# Fitting an antibody to a Pescadillo BRCT domain

An aspartate sits in a surface loop of our target, the BRCT domain of the Pescadillo homolog from Leishmania major. It offers a binder both a negative charge and a backbone open to hydrogen bonding. The binder here is an antibody Fv. All structures are computed, and every effect on binding is a model's judgment of the interface, not a measurement.

Target: KVRELFRGLTFFISREVPAKHFALVINACGGRVATDYVPSNITHVVVDRPALPPGMKKHDQLEYVQPQYIFDCLNARLVLPVTGYRI

Starting design: VH: QVQLVQSGAEVKKPGSSVKVSCKASGYTFTDYSISWVRQAPGQGLEYLGIIETDDGDTNYNEKFKGRVTITADKSTSTAYMELSSLRSEDTAVYYCARRGEGGIAVYNAGGVWGQGTMVTVSS VL: DVVMTQSPLSLPVTLGQPASISCRSSQSIEDSNYPSFLYWFQQRPGQSPRRLIYKISNLDSGVPDRFSGSGSGTDFTLKISRVEAEDVGVYYCMQKQGFTYTFGQGTKLEIK

The two are predicted to dock like this:
């Protein structure tokens, strides 16, 4: 069900990503949006750059994905493999 | 092919320290965190903590904070767990573990385990 | 602090019969401030733990389909539809909250 597509997942949206648009989609699909980058509180980081922003240390337990990942998951009605969307 | 091989059994006296090693092979060591879990004889599994192998960042179970130190050596692809001020209750098999492959990383806890290291604390 | 409580702690089962193991979390997996996921592990005598199920109901590769997981909120169940001799061992549920693992006490499955 699309309303629960992202249930249990928590996304942090990097500053360069249009946060309001993506937050609306994430919340409508049952996901959470974190306000702060605290790796233990999140599952996914949405970044629209070829590399992580300065001061953002990568954590291997999190997925770092392009914003397109969110819309492609919605269109497929499935949480897709992150291969091909990783930054 | 992915393998975690731990150091051999140890016998220690109360009040001393033990350092268990966990050598990784078959993958890029710095791409995966290593967690540590123990099991006292006849008892269940108990989480000790986890280390990010690329930068050494750690997260510890509060029960053990102050006595456990987890480190990693990138040059040898080896993680270490040191437990200090040993007591007889610390007698246990100590395991290292890594997440599994595929899918979303957050779902993959505990996919690969070392063989275990018996630590016996006795007078 | 989350506590995971398993029942029964000892489970003698006749070969070919079903087995059911319960796991109860002191805190709802859905109400956690951390991303939270529920797992089941099997530990055969003398071996390291082996993951059977991740995210409540997803079987790991190579795990026979006679194993299944279910549940939500605070209550989770591991079922074996027909117990075989190779299923002897201790079964643990585990909740991952953020980077922290909390195990149940284990359930020892034995053949009568």
């Amino acid at each position: 069900k699309v309303r629960e597509l992202f249930r249990g997942l928590t996304f942090f949206i990097s500053r360069e990503v249009p946060a309001k648009h993506f937050a609306l989609v994430i919340n409508a699909c049952g996901g959470r949006v974190a306000t702060d980058y605290v790796p233990s509180n999140i599952t996914h980081v949405v970044v629209d750059r070829p590399a992580l922003p300065p001061g953002m240390k990568k954590h291997d337990q999190l997925e770092y994905v392009q914003p397109q990942y969110i819309f492609d998951c919605l269109n497929a009605r499935l949480v897709l493999p992150v291969t091909g969307y990783r930054i | 092919q992915v393998q975690l091989v731990q150091s051999g059994a140890e016998v220690k006296k109360p009040g001393s320290s033990v350092k268990v090693s966990c050598k990784a092979s078959g993958y890029t060591f710095t791409d995966y965190s290593i967690s540590w879990v123990r099991q006292a004889p006849g008892q269940g599994l108990e989480y000790l903590g986890i280390i990010e192998t690329d930068d050494g960042d750690t997260n510890y179970n509060e029960k053990f904070k102050g006595r456990v130190t987890i480190t990693a050596d990138k040059s040898t692809s080896t993680a270490y767990m040191e437990l200090s001020s040993l007591r007889s209750e610390d007698t246990a098999v100590y395991y290292c573990a890594r997440r599994g492959e595929g899918g979303i990383a957050v779902y993959n806890a505990g996919g690969v385990w070392g063989q275990g290291t018996m630590v016996t604390v006795s007078s | 602090d989350v506590v995971m409580t398993q029942s029964p702690l000892s489970l003698p089962v006749t070969l070919g019969q079903p087995a059911s193991i319960s796991c109860r979390s002191s805190q709802s997996i859905e109400d956690s401030n951390y991303p939270s996921f529920l797992y089941w592990f099997q530990q055969r005598p003398g071996q390291s733990p082996r993951r059977l199920i991740y995210k409540i109901s997803n079987l790991d590769s190579g795990v026979p389909d006679r194993f299944s997981g279910s549940g939500s909120g605070t209550d989770f169940t591991l079922k074996i539809s027909r117990v075989e001799a190779e299923d002897v061992g201790v079964y643990y549920c585990m909740q991952k909250q953020g980077f922290t693992y909390t195990f149940g006490q284990g359930t020892k499955l034995e053949i009568k």

Binder residues carry H: or L: for the heavy or light chain, each numbered sequentially, while target residues have no prefix. Every trial modifies the incumbent, the best design so far.

At the start, that aspartate, Asp60, forms a salt bridge with H:Arg99 and hydrogen-bonds to H:Ser33. CDR-H3 also reaches Glu63 and Leu9, while CDR-L1 lies along Ser40 to Thr43.

## Around the Asp60 loop

With H:Ile50→Val and H:Gly103→Ala, predicted association with the target seems to hold. Position H:50, in CDR-H2, only grazes Gln61 either way. The new alanine in CDR-H3 rests on Pro81 and bonds to Arg86 through its backbone, but H:Glu52 loses its hydrogen bond to His59. Gains and losses may cancel, and neither swap is kept.

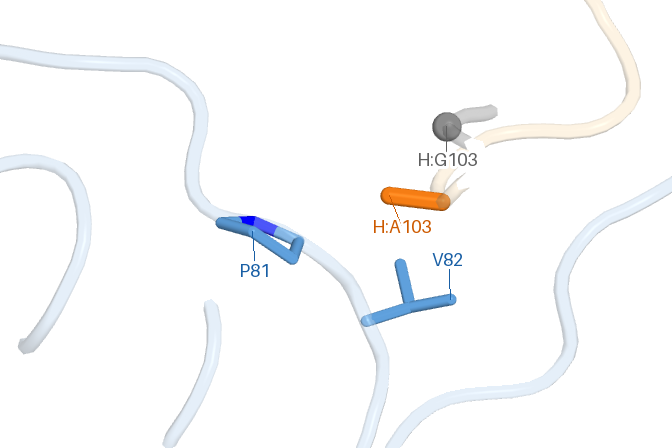
H:Gly103→Ala near Pro81 and Val82, with the old residue gray, the new one orange and target residues blue. Here and below, any dashes link polar atoms that lie close in one sampled model; the text counts only contacts that most of the models share.

According to the prediction, H:Glu52→Asp with L:Pro35→Asn makes the binder worse at holding the target. The shorter CDR-H2 acid leaves His59 for a salt bridge with Lys57. In CDR-L1, proline's fit against Asn41, Ile42 and Thr43 gives way to a hydrogen bond with the Gly8 backbone. The whole pose shifts, so blame is hard to assign, and both swaps are dropped.

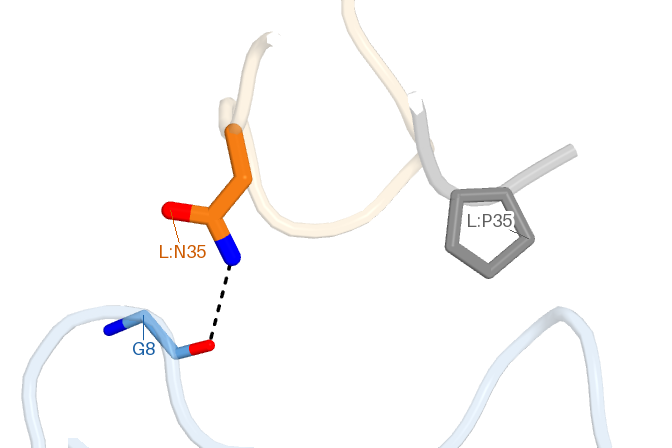
L:Pro35→Asn near Gly8, with the old binder laid onto the new pose.

For H:Arg99→Thr, computed binding points downward. Arginine reaches from CDR-H3 to both the charge and the backbone of Asp60, whereas short, neutral threonine makes no lasting contact. This lone swap suggests that the grip on Asp60 matters. The starting design remains the incumbent.

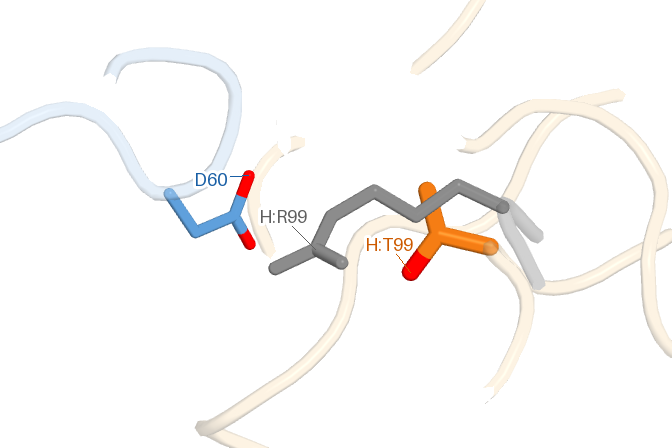
H:Arg99→Thr beside Asp60.

## CDR-L1 and the tip of CDR-H3

The next trial makes L:Tyr34→Val, and what follows is a predicted enhancement of binding. The tyrosine ring lies against Ser40 and Asn41, which valine only brushes. Perhaps this small polar patch accommodates a bulky ring poorly. H:Asp57 gains a salt bridge to Lys57, but that also appears in earlier trials that bring no gain, so the contacts leave the cause unclear. The valine is carried forward.

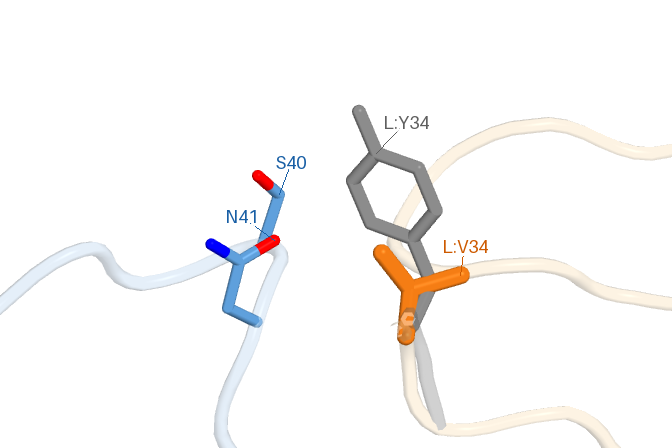
L:Tyr34→Val beside Ser40 and Asn41.

Introducing H:Ala105→Lys and H:Tyr107→Phe increases predicted affinity. Lysine keeps alanine's backbone hydrogen bond to Glu63 and moves its packing from Gln61 to Glu63. That acid may suit its positive charge, despite Lys58 and Arg86 nearby. Phenylalanine covers hydrophobic Leu9 as tyrosine does, so this contact needs no hydroxyl. Both swaps join the incumbent, their separate contributions unknown.

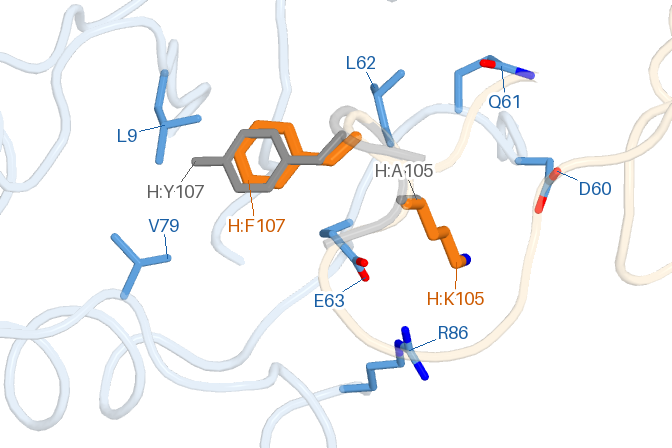
H:Ala105→Lys and H:Tyr107→Phe, with Leu9, Gln61, Glu63 and Arg86 among their neighbors.

With H:Asp54→Glu and L:Asn33→Gln, modelled association seems to hold steady. Each swap adds a carbon while preserving the chemistry. Neither acid engages the target steadily, and either amide just skims Arg32, so the incumbent stays.

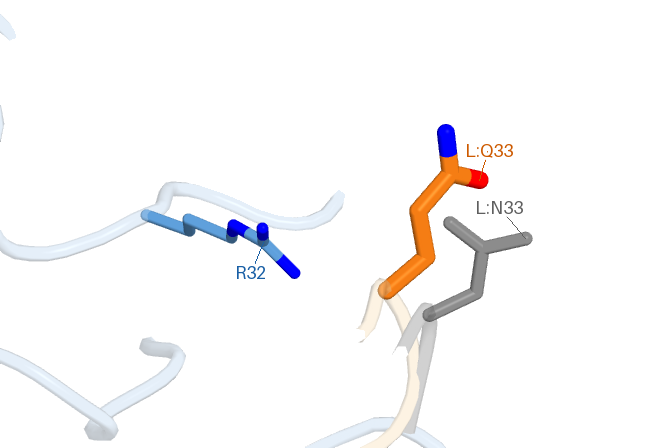
L:Asn33→Gln near Arg32.

## CDR-H3 along Glu63 and Val82

The prediction has H:Tyr32→Gln with H:Val106→Gly holding the target less well. Position H:32, in CDR-H1, hardly meets Asp60 before or after. Glycine gains a backbone hydrogen bond with Gln61 but gives up valine's packing against Thr43. Lost packing and a floppier loop are plausible causes, though the swaps are not tested apart. Neither is kept.

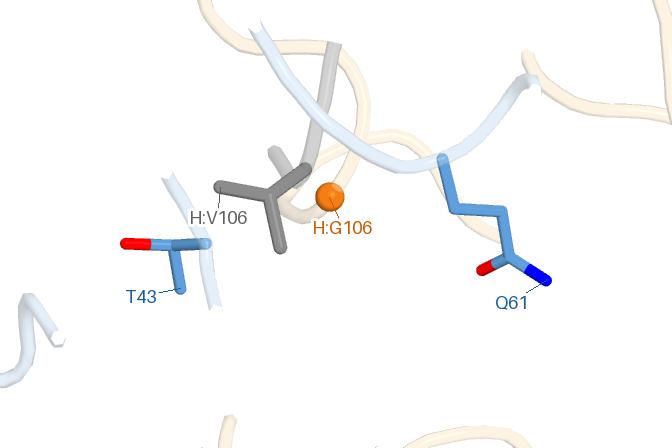
H:Val106→Gly with Thr43 and Gln61.

For H:Gly103→Lys with H:Lys105→Asp, predicted binding heads sharply downward. The new lysine leans on Pro81, but aspartate at H:105 loses hold of Glu63, plausibly because the acids repel. The salt bridge from H:Arg99 to Asp60 also disappears. The incumbent stands.

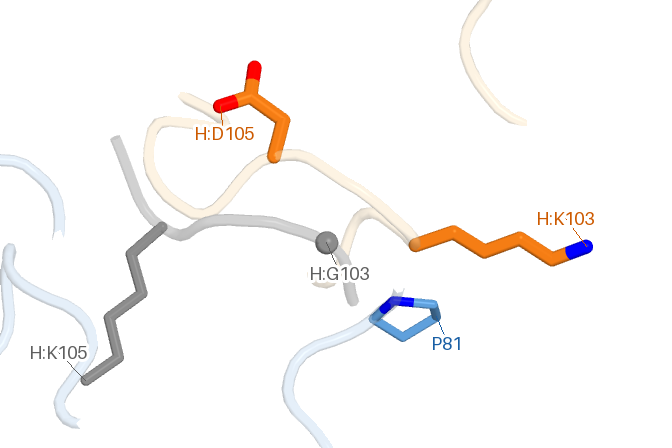
H:Gly103→Lys and H:Lys105→Asp with Pro81, the old binder laid onto the new pose.

Next come H:Ile104→Asp and H:Gly110→Leu, and computed binding strengthens. Where isoleucine rests on Glu63, aspartate settles against Val82 and hydrogen-bonds to its backbone, which may outweigh having Glu63's like charge nearby. The H:Gly103 backbone also picks up Arg86. Position H:110 has no steady contact either way, although leucine could influence loop shape. The pair is carried forward.

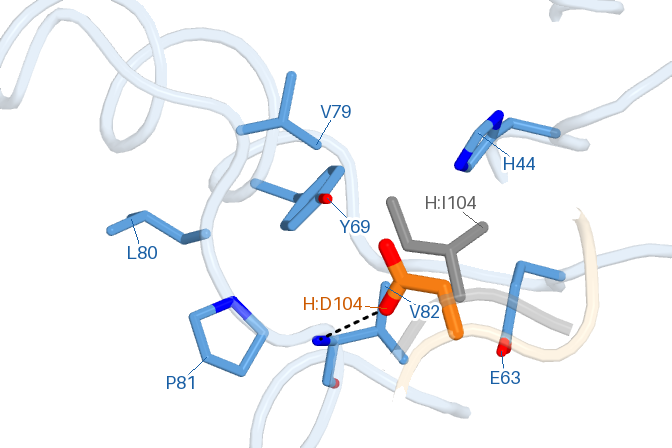
H:Ile104→Asp among target residues including Glu63, Pro81 and Val82.

## The light chain rim and the heavy chain contacts

Introducing L:Asp31→Thr leaves predicted affinity about unchanged. This CDR-L1 position goes from no steady contact to a glancing touch on Arg32, apparently too little to matter. The swap is not kept.

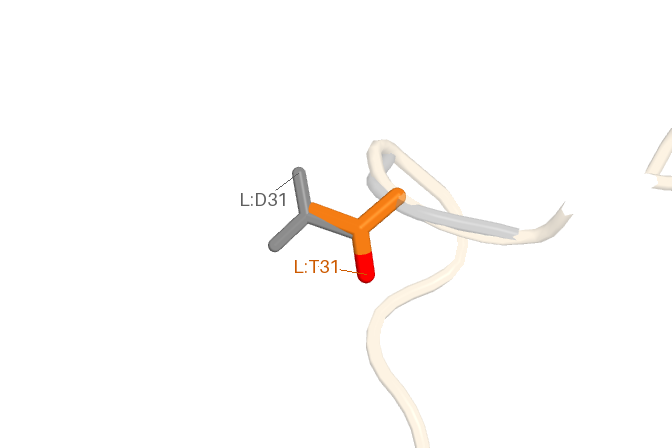
L:Asp31→Thr, with no target residue close enough to draw.

With H:Arg99→Lys and H:Asp104→Arg, modelled association seems to deteriorate severely. Lysine bonds to the Asp60 backbone but loses the salt bridge, despite keeping the positive charge. Arginine at H:104 leaves Val82 for the backbone of Val79. Disturbing both sites may explain the size of the drop, and the incumbent stays.

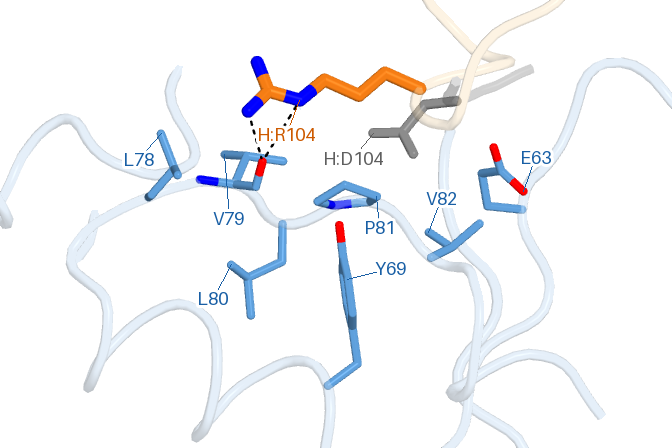
H:Asp104→Arg among target residues including Glu63, Val79 and Val82.

According to the prediction, H:Tyr32→Lys with L:Pro35→Thr loosens the binder's hold. Position H:32 again only grazes Asp60. Threonine keeps Thr43 and hydrogen-bonds to Thr10, but lacks proline's contact with Asn41 and Ile42. As with asparagine here, a new hydrogen bond may be poor payment for the ring's fit and rigidity. Both swaps are dropped.

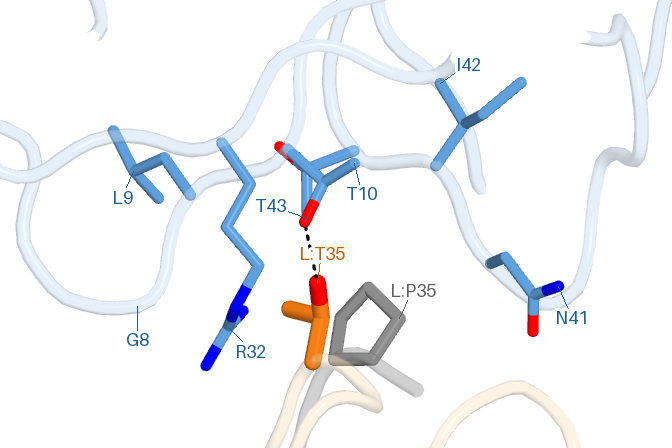
L:Pro35→Thr with neighbors including Thr10, Asn41, Ile42 and Thr43.

## CDR-H2 and CDR-L3 near His59 and Gln61

For H:Glu52→Ile with L:Tyr101→His, the computed direction of binding is downward. Glutamate lies against His59 and hydrogen-bonds to the Asp60 backbone. Isoleucine's nonpolar side chain cannot make such a bond and scarcely meets either residue, while histidine loses tyrosine's faint touch on Gln61. The incumbent is unchanged.

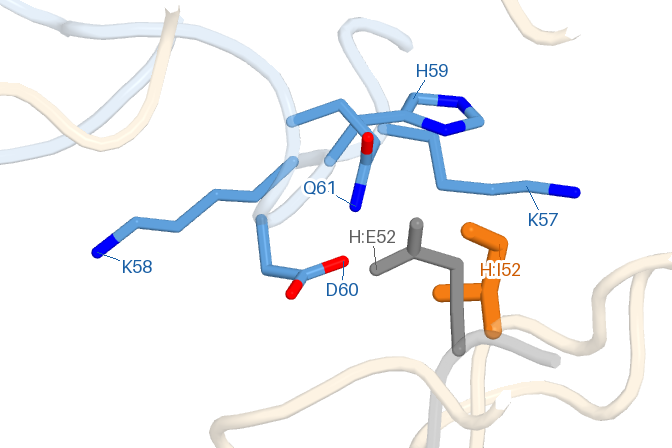
H:Glu52→Ile beside the loop from Lys57 to Gln61.

The binder next takes L:Gln97→Arg, with no net effect on predicted binding. Neither side chain holds a steady contact from this CDR-L3 position, so the added charge apparently finds no partner. Glutamine stays.

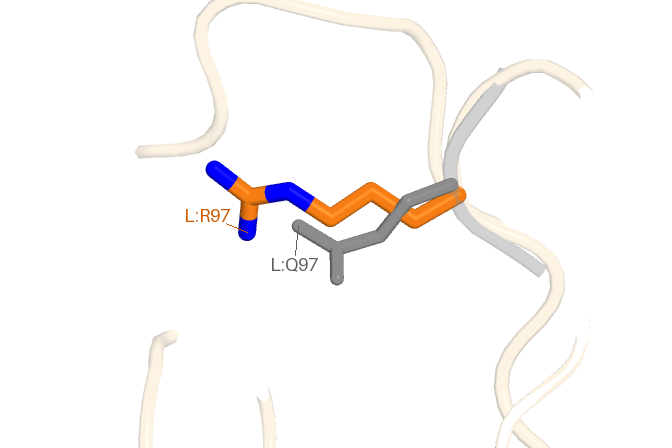
L:Gln97→Arg, with no target residue near enough to show.

Introducing L:Tyr101→Phe leaves expected affinity much the same, and the swap is not adopted. The faint touch on Gln61 vanishes, as it does with histidine. That hints that H:Glu52→Ile is the costlier half of the earlier pair, although histidine could have effects of its own.

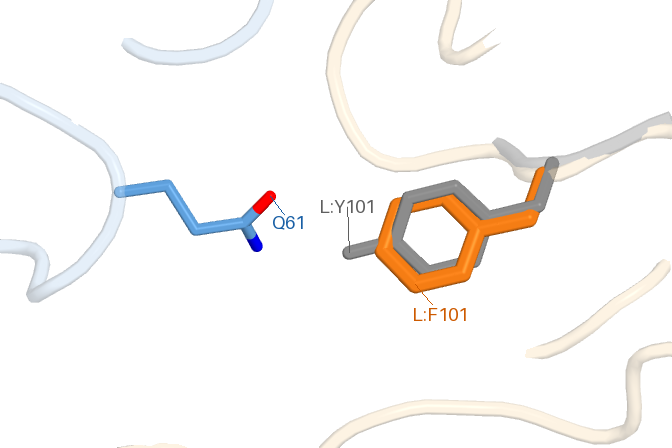
L:Tyr101→Phe near Gln61.

## The whole interface

The best design carries L:Tyr34→Val, H:Ile104→Asp, H:Ala105→Lys, H:Tyr107→Phe and H:Gly110→Leu. It is predicted to bind far better than the start, with a confidently modelled interface.

Final design: VH: QVQLVQSGAEVKKPGSSVKVSCKASGYTFTDYSISWVRQAPGQGLEYLGIIETDDGDTNYNEKFKGRVTITADKSTSTAYMELSSLRSEDTAVYYCARRGEGGDKVFNALGVWGQGTMVTVSS VL: DVVMTQSPLSLPVTLGQPASISCRSSQSIEDSNVPSFLYWFQQRPGQSPRRLIYKISNLDSGVPDRFSGSGSGTDFTLKISRVEAEDVGVYYCMQKQGFTYTFGQGTKLEIK

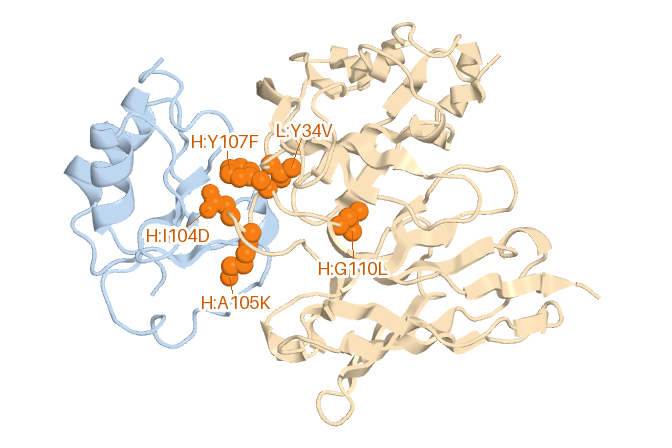
The final complex, with the target pale blue, the binder pale orange and side chains that differ from the start as orange spheres.

The predictions favor a polar grip on the Asp60 loop: arginine at H:99, glutamate at H:52 and serine at H:33, with H:Asp55 and H:Asp57 pairing with Lys57. Further along CDR-H3, they favor aspartate at H:104 for the Val82 backbone and lysine at H:105 against Glu63. Nonpolar side chains complete the fit, with H:Val106 and L:Pro35 on Thr43, H:Phe107 and L:Phe37 on Leu9, and L:Phe99 by Pro39 and Leu62. At L:34, valine is preferred to tyrosine.

They disfavor replacing H:Arg99 or L:Pro35, reversing the charge at H:104 or H:105, shortening or removing the acid at H:52, and cutting H:106 back to glycine. Of these warnings, only the one for H:Arg99 rests on a swap made alone.